The target is the HTH-type transcriptional regulator SinR.

Target sequence: MNDISKIVGDRIRILRSEKGLSQEELADKAGIDPSHLGRLERGERNPSLISLDKIIKALGLTFEDLFKYIQPSNMETDSTTMSLIINKLNTLSLDDQKLILNVIDTMFQLMKHKA

Starting antibody Fv, numbered sequentially along each chain: VH: QVQLVQSGAEVKKPGASVKVSCKASGYTFTDSGIHWVRQAPGQGLEWMGRIFPGFGITKYAPRLQDRVTMTRDTSTSTVYMELSSLRSEDTAVYYCARLDQPTEMYYWGQGTTVTVSS VL: DVVMTQSPLSLPVTLGQPASISCKSSQSLEDDDGDLSLHWFQQRPGQSPRRLIYKASDRVSGVPDRFSGSGSGTDFTLKISRVEAEDVGVYYCMQYLQGSQTFGQGTRLEIK

A model of the two together, with the target as the first chain:
Amino acid sequence: MNDISKIVGDRIRILRSEKGLSQEELADKAGIDPSHLGRLERGERNPSLISLDKIIKALGLTFEDLFKYIQPSNMETDSTTMSLIINKLNTLSLDDQKLILNVIDTMFQLMKHKA
Amino acid sequence: QVQLVQSGAEVKKPGASVKVSCKASGYTFTDSGIHWVRQAPGQGLEWMGRIFPGFGITKYAPRLQDRVTMTRDTSTSTVYMELSSLRSEDTAVYYCARLDQPTEMYYWGQGTTVTVSS
Amino acid sequence: DVVMTQSPLSLPVTLGQPASISCKSSQSLEDDDGDLSLHWFQQRPGQSPRRLIYKASDRVSGVPDRFSGSGSGTDFTLKISRVEAEDVGVYYCMQYLQGSQTFGQGTRLEIK
């Protein structure tokens, strides 16, 4: 339903506004023409990854920050189980997560040898 | 309605300074930069620099950076351009201008004539 | 430093005839998305300039459709399909890619 370009453009506008930057100021920091940034924020242009990288670096952010609130979880074939697994892992220390990974790897080795 | 209203004409001697004001109205003052562009008699447009009014961040044309200073007063929504060590070659009409991002229009002040003569 | 070069510098045209103005830049004005940082301004006699065309080909609202822009890379053209008396003035190309603006020298359009 929603055009991804409009969603990304709106996200950039919100992040820029939170930083207190005008479109012209963000464009200056990113090294792009202000009219291009304007078109991009209005969703009138599909930006390249290179253009997005310039913009998010100018904001002092990462691609993760950009996409954090864009994608609802519409890749949910069997997502309930995956979510439960992730939630359990998120309660663990990094060391315990590594231990779980080793257990999973061992299980995959055993599965390979199963007839 | 967006307006940029500039201060009146000035006559100066070589070596003096001039300070031209540009009062903005009809939009949120910090939403765009104010650019200064001058035009000597019979000549083309020359970009002098711009100021982003929020934090007063400036960039100047390299040919003028030693002599130009731009400042702003957010309480009066006014930008100032000061050019020092004036020469006869600085005789020109000085314009302030802003880009309106929603419409892609440029809004220009009416221009300020600065005449430098001995 | 980007250098913007216009031709011709003086353009006498008969009313109702087409006009064409060239602008060349010393480096590409194309960004990573294929958008062009080339803008056209008109200055009528005794008036402040106004923007006609942004991003090489997009007309600003209120600009008559007899004005059109085209080009790519470093070579750009402004065309007026049928020149009217009100079109007299000086036309400037301008780039705004790297935080500073650079204007061409201007093309003076006049009715002969």

Every structure and outcome here comes from computation, with nothing measured at the bench.

## Round 1: Heavy-chain position 50

We begin with heavy-chain Arg50→Asn, in CDR-H2, and the variant is predicted to bind far more weakly. In the parent sequence, our best so far, this arginine forms a salt bridge with Asp28 on a target helix. With asparagine, the antibody cannot be placed reliably on the target. Asparagine is shorter and neutral, so the likely cost is the loss of both reach and charge. We keep arginine.

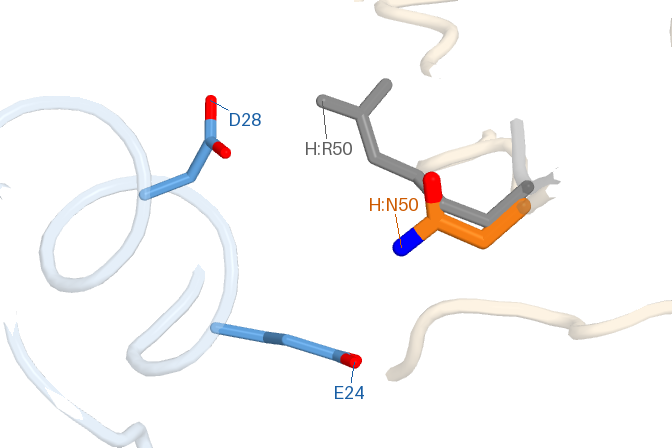
Heavy-chain Arg50→Asn is laid onto the parent pose near target Glu24 and Asp28, with the old side chain gray, the new one orange and target residues blue. Dashes in these pictures mark polar contacts in a single prediction; the text goes by what most predictions agree on, which may be fewer bonds.

## Round 2: Light-chain positions 96 and 97

Over in CDR-L3, we try light-chain Tyr96→Asp/Leu97→Val. Predicted affinity decreases sharply. The tyrosine hydrogen-bonds to target Glu24 and rests against Glu24 and Pro34, while the leucine leans on target Ile32. The variant has no dependable pose to inspect. Both replacements are smaller, and aspartate would bring an acid toward an acid, but we cannot divide the blame between them. Neither is kept.

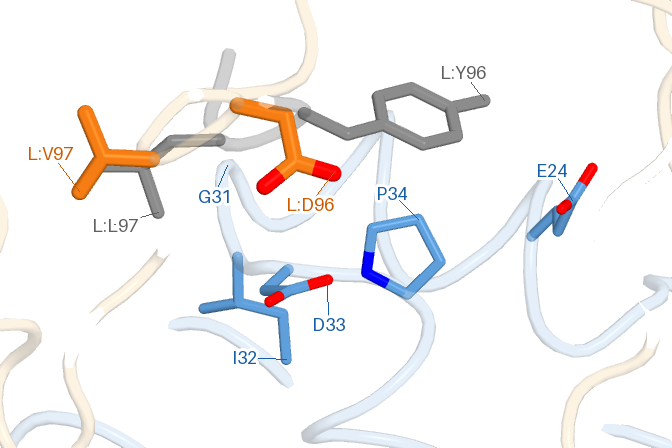
Light-chain Tyr96→Asp/Leu97→Val is shown with target Glu24, Gly31, Ile32, Asp33 and Pro34.

## Round 3: Heavy-chain position 52

With heavy-chain Phe52→Val, in CDR-H2, the antibody is predicted to bind much worse. The phenyl ring lies across target Glu24, Glu25 and Asp28. Remember that even acidic side chains have carbon stems for a ring to rest on. Valine is hydrophobic too, but probably too short to cover this stretch of helix, and no convincing complex emerges. Phenylalanine stays.

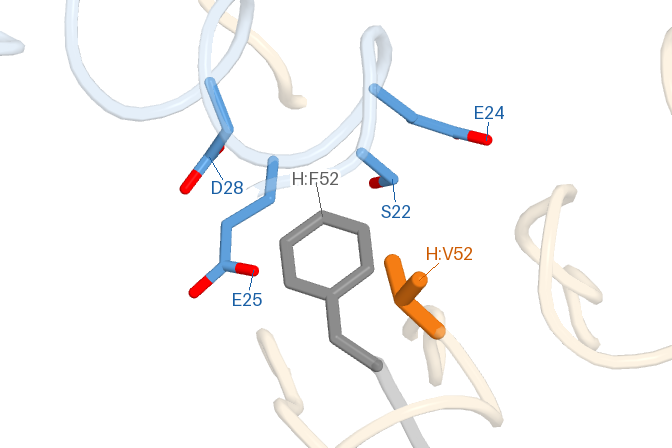
Heavy-chain Phe52→Val appears beside target Ser22, Glu24, Glu25 and Asp28.

## Round 4: Light-chain positions 32 and 97

Now take light-chain Asp32→Tyr/Leu97→Asn, spanning CDR-L1 and CDR-L3. This variant is predicted to bind far more weakly. The original aspartate touches target Ile50 and makes a salt bridge with target Lys54, and the leucine meets target Ile32. The new arrangement is uncertain, so we reason from chemistry: tyrosine gives up the charge pairing, and asparagine offers a polar group to a hydrophobic neighbour. Either or both could matter, and we drop the pair.

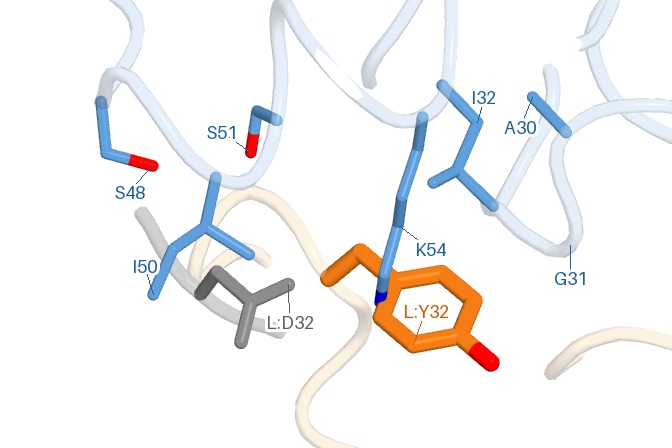
Light-chain Asp32→Tyr is overlaid on the parent pose, with target residues including Ser48, Ile50, Ser51 and Lys54.

## Round 5: Heavy-chain position 32

Heavy-chain Ser32→Gln, in CDR-H1, leaves predicted affinity essentially unchanged. Serine only grazes target Ser22 and Glu24, and glutamine just brushes Glu24. There seems to be room for a longer neutral side chain, though little for it to do. The parent sequence keeps serine.

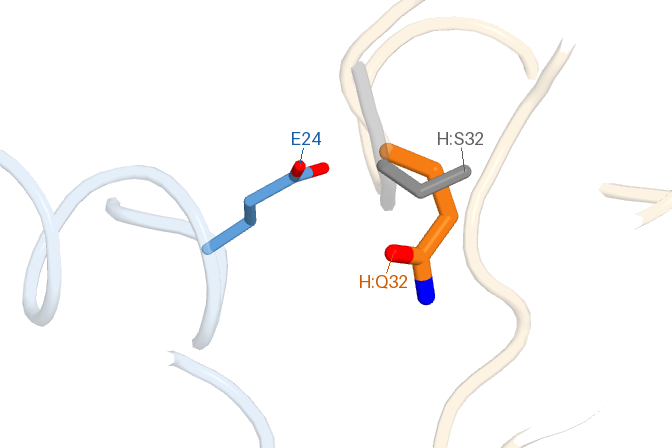
Heavy-chain Ser32→Gln is drawn with target Glu24.

## Round 6: Heavy-chain positions 31 and 55

Next comes heavy-chain Asp31→Asn/Phe55→Ser, in CDR-H1 and CDR-H2, and the variant is predicted to bind better. Position 31 makes only glancing contact with target Ser22, before and after. At position 55, a phenylalanine with no consistent partner gives way to a serine that hydrogen-bonds to target Glu25. Meanwhile, heavy-chain Lys59 loses its salt bridge with target Asp28.

The new hydrogen bond may help, as may removing a negative charge near an acidic helix. The edits arrive together, so we cannot credit either alone. Both enter the parent sequence.

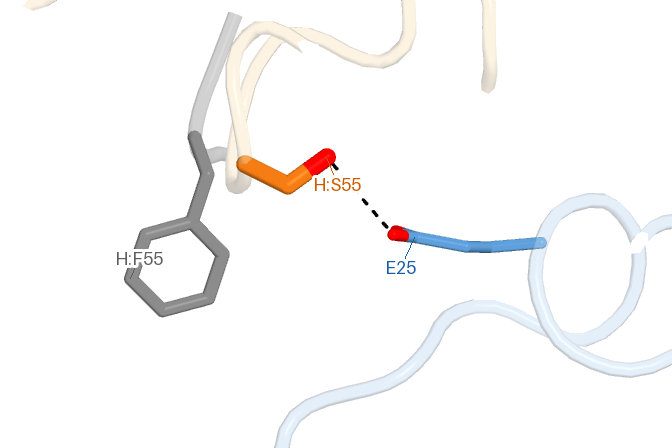
Heavy-chain Phe55→Ser is shown beside target Glu25.

## Round 7: One edit in each chain

We combine heavy-chain Gly33→Gln/light-chain Tyr96→Asn, in CDR-H1 and CDR-L3, and see a large decrease in predicted affinity. Both original residues hydrogen-bond to target Glu24, the glycine through its backbone. The variant yields no trustworthy placement. Glutamine may crowd the close approach that glycine allows, and asparagine may fall short of where the tyrosine reaches. Those effects are not separated here, and we keep neither edit.

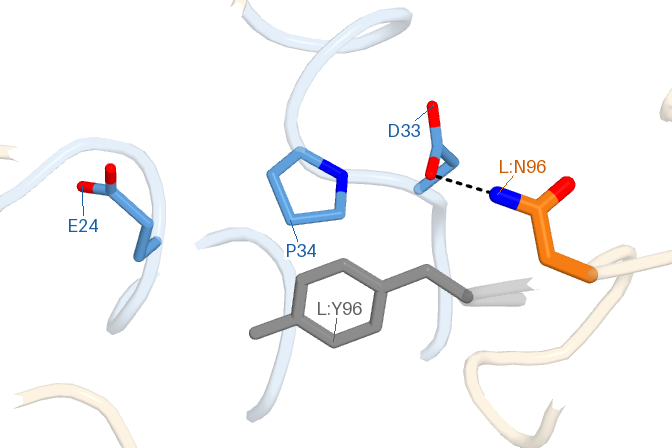
Light-chain Tyr96→Asn appears with target Glu24, Asp33 and Pro34.

## Round 8: An acid at heavy-chain position 52

What about heavy-chain Phe52→Glu? The antibody is predicted to bind far worse. We remove the ring that covers target Glu24, Glu25 and Asp28, and the modelled complex becomes too uncertain to read. Valine already suggests that losing the ring is costly, and glutamate probably adds charge repulsion. We set it aside.

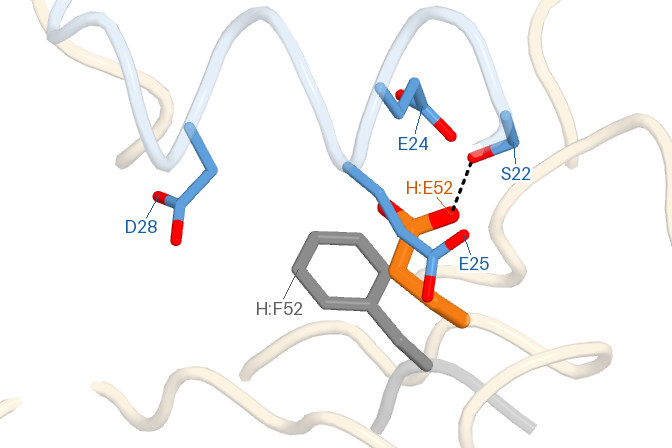
Heavy-chain Phe52→Glu is drawn among target Ser22, Glu24, Glu25 and Asp28.

## Round 9: A phenol at heavy-chain position 52

With heavy-chain Phe52→Tyr, the variant is predicted to bind about as well as the parent sequence. Tyrosine covers the same target residues and adds a hydrogen bond to the backbone of target Glu24. Elsewhere, the backbone of light-chain Gly99 gains a hydrogen bond to target Asp28, while light-chain Asp31 loses touch with target His36.

Taken together, the edits at this position suggest that the aromatic ring is what matters. Notice also that extra hydrogen bonds need not bring a net gain. We stay with phenylalanine.

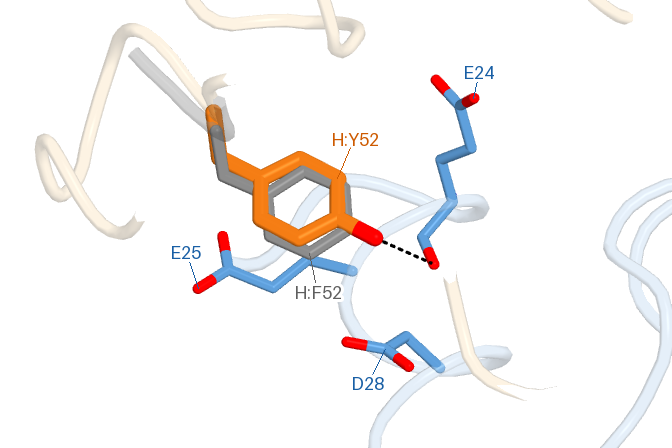
Heavy-chain Phe52→Tyr is shown against target Glu24, Glu25 and Asp28.

## Round 10: Heavy-chain position 31

Back in CDR-H1, heavy-chain Asn31→Lys makes no appreciable difference to predicted affinity. Lysine, like asparagine, merely skims target Ser22. You might expect a positive charge to help near an acidic helix, but this one finds no salt bridge. Asparagine remains.

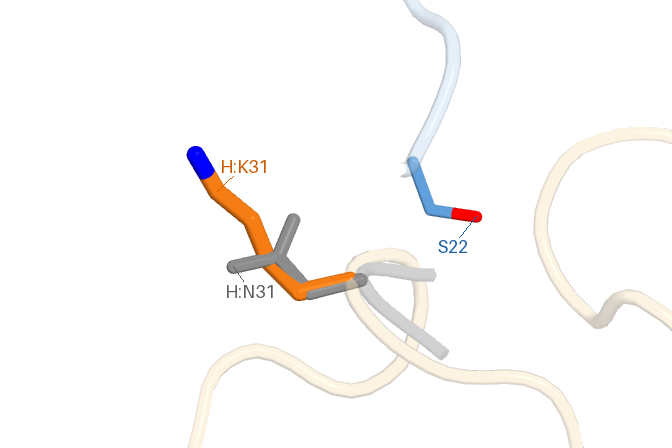
Heavy-chain Asn31→Lys appears next to target Ser22.

## Round 11: Heavy-chain position 32 again

One residue along, we try heavy-chain Ser32→Glu, and predicted affinity decreases steeply. Serine's faint contacts with target Ser22 and Glu24 hardly explain that, and the variant gives no reliable pose. But recall that glutamine, of nearly the same size, is tolerated. That points to charge, perhaps repulsion from target Glu24. We retain serine.

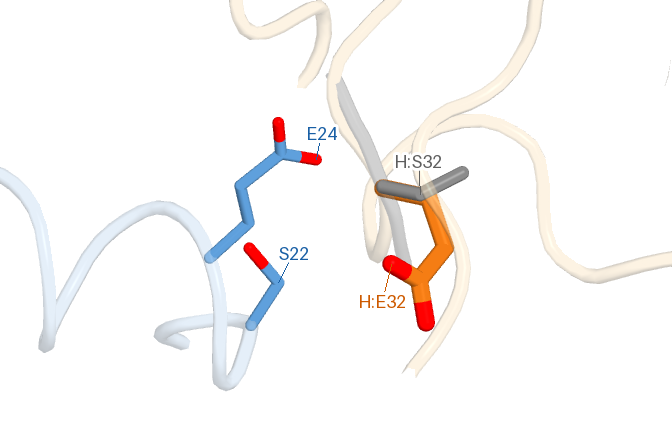
Heavy-chain Ser32→Glu is laid onto the parent pose beside target Ser22 and Glu24.

## Round 12: Heavy-chain position 57

Heavy-chain Ile57→Asp, in CDR-H2, gives a variant predicted to bind more tightly. Isoleucine scarcely reaches target Glu25, whereas aspartate sits near target Asp28, a pairing of like charges that normally looks unfavorable. Nearby, heavy-chain Lys59 regains its salt bridge with Asp28. Heavy-chain Leu99 loses its packing against target Pro34, as does light-chain Tyr96 against target Glu24.

Perhaps the aspartate helps orient that lysine, but the contacts do not clearly explain the result. The edit joins the parent sequence.

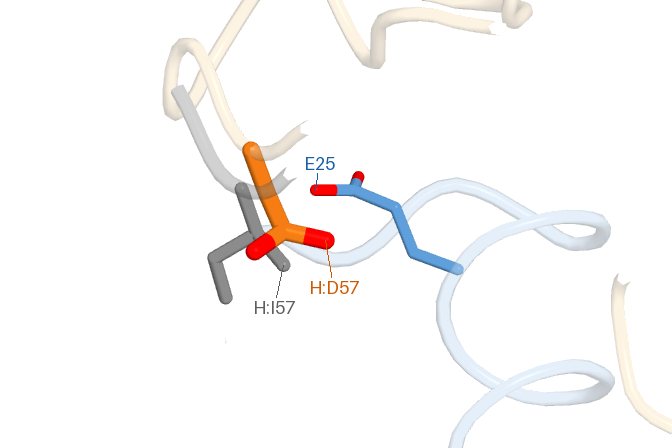
Heavy-chain Ile57→Asp is drawn with target Glu25.

## Round 13: Heavy-chain position 50 again

Now consider heavy-chain Arg50→Tyr. This antibody is predicted to bind much more weakly. The salt bridge with target Asp28 becomes a hydrogen bond, and light-chain Tyr96 loses its hydrogen bond to target Glu24. Heavy-chain Asp57 is no longer close to target Asp28, but any relief is apparently insufficient. With asparagine and tyrosine both faring badly, positive charge looks important here, and arginine stays.

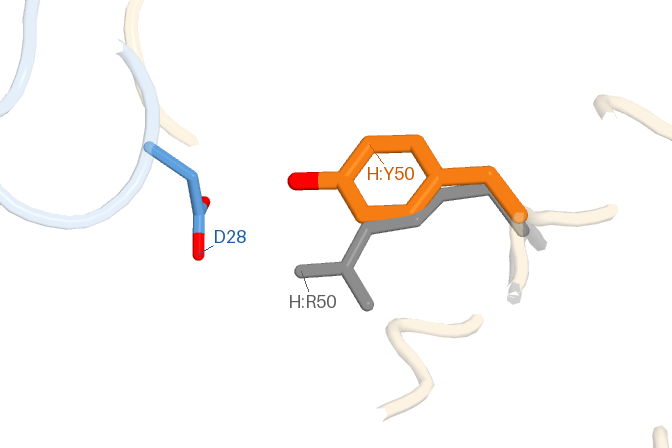
Heavy-chain Arg50→Tyr is shown with target Asp28.

## Round 14: Light-chain position 55

We turn to CDR-L2 with light-chain Lys55→Tyr, and predicted affinity increases. Lysine lies against target Ser35, His36 and Arg39, bringing a positive charge near another. Tyrosine keeps those contacts and extends to target Asp33. A broad, neutral ring plausibly suits this surface better.

The surroundings shift too. Heavy-chain Leu99 returns to target Pro34, heavy-chain Glu104 settles against target Arg42, and the backbone of light-chain Asp32 hydrogen-bonds to target Ser48. In exchange, heavy-chain Ser55 loses its hydrogen bond to target Glu25, and target His36 loses packing from light-chain Asp33 and a hydrogen bond from light-chain Asp35. We keep the tyrosine.

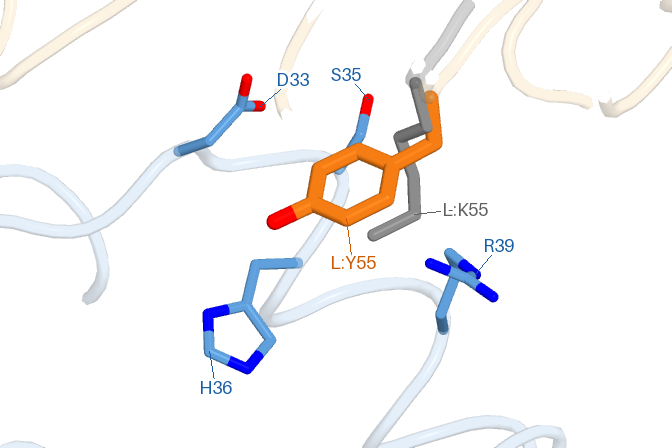
Light-chain Lys55→Tyr appears with target Asp33, Ser35, His36 and Arg39.

## What SinR wants from a binder

The best design overall carries heavy-chain Asp31→Asn/Phe55→Ser/Ile57→Asp and light-chain Lys55→Tyr, and it is predicted to bind far better than the starting antibody.

Its sequence: VH: QVQLVQSGAEVKKPGASVKVSCKASGYTFTNSGIHWVRQAPGQGLEWMGRIFPGSGDTKYAPRLQDRVTMTRDTSTSTVYMELSSLRSEDTAVYYCARLDQPTEMYYWGQGTTVTVSS VL: DVVMTQSPLSLPVTLGQPASISCKSSQSLEDDDGDLSLHWFQQRPGQSPRRLIYYASDRVSGVPDRFSGSGSGTDFTLKISRVEAEDVGVYYCMQYLQGSQTFGQGTRLEIK

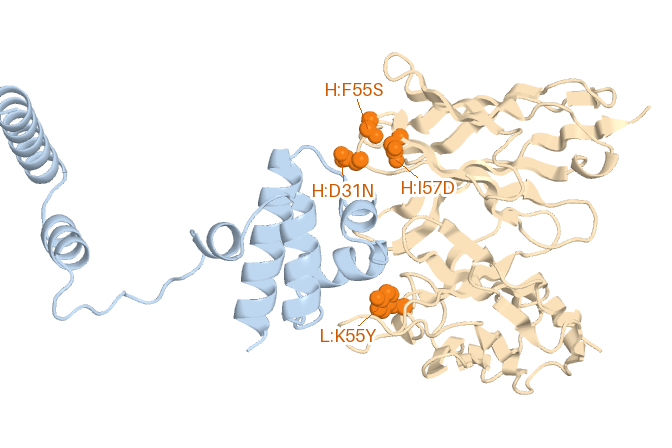
The whole final complex shows the target in pale blue and the antibody in pale orange, with side chains that differ from the start as orange spheres.

So what do the predictions favor? At the target's acidic helix, they favor positive charge toward Asp28, from heavy-chain Arg50 and probably Lys59, with an aromatic ring at heavy-chain position 52. Target Glu24 takes hydrogen bonds from heavy-chain Gly33 and His35 and from light-chain Tyr96.

Around target Pro34, the modelled interface uses heavy-chain Leu99 and Gln101 for packing, and beside target Arg39 the predictions prefer tyrosine to lysine at light-chain position 55. The target's basic residues meet acids: Arg42 pairs with heavy-chain Glu104, Arg39 with light-chain Asp35 and Asp58, Arg45 with light-chain Asp35, and Lys54 with light-chain Asp32. None of those acids is edited alone, so their importance rests mainly on the modelled contacts.

The predictions argue against neutralizing heavy-chain Arg50, removing the ring at heavy-chain position 52, or placing an acid at heavy-chain position 32. The paired edits also counsel caution at heavy-chain Gly33 and light-chain Asp32, Tyr96 and Leu97. Preserve those contacts, and look for gains at the margins, where heavy-chain positions 31, 55 and 57 accept small polar side chains.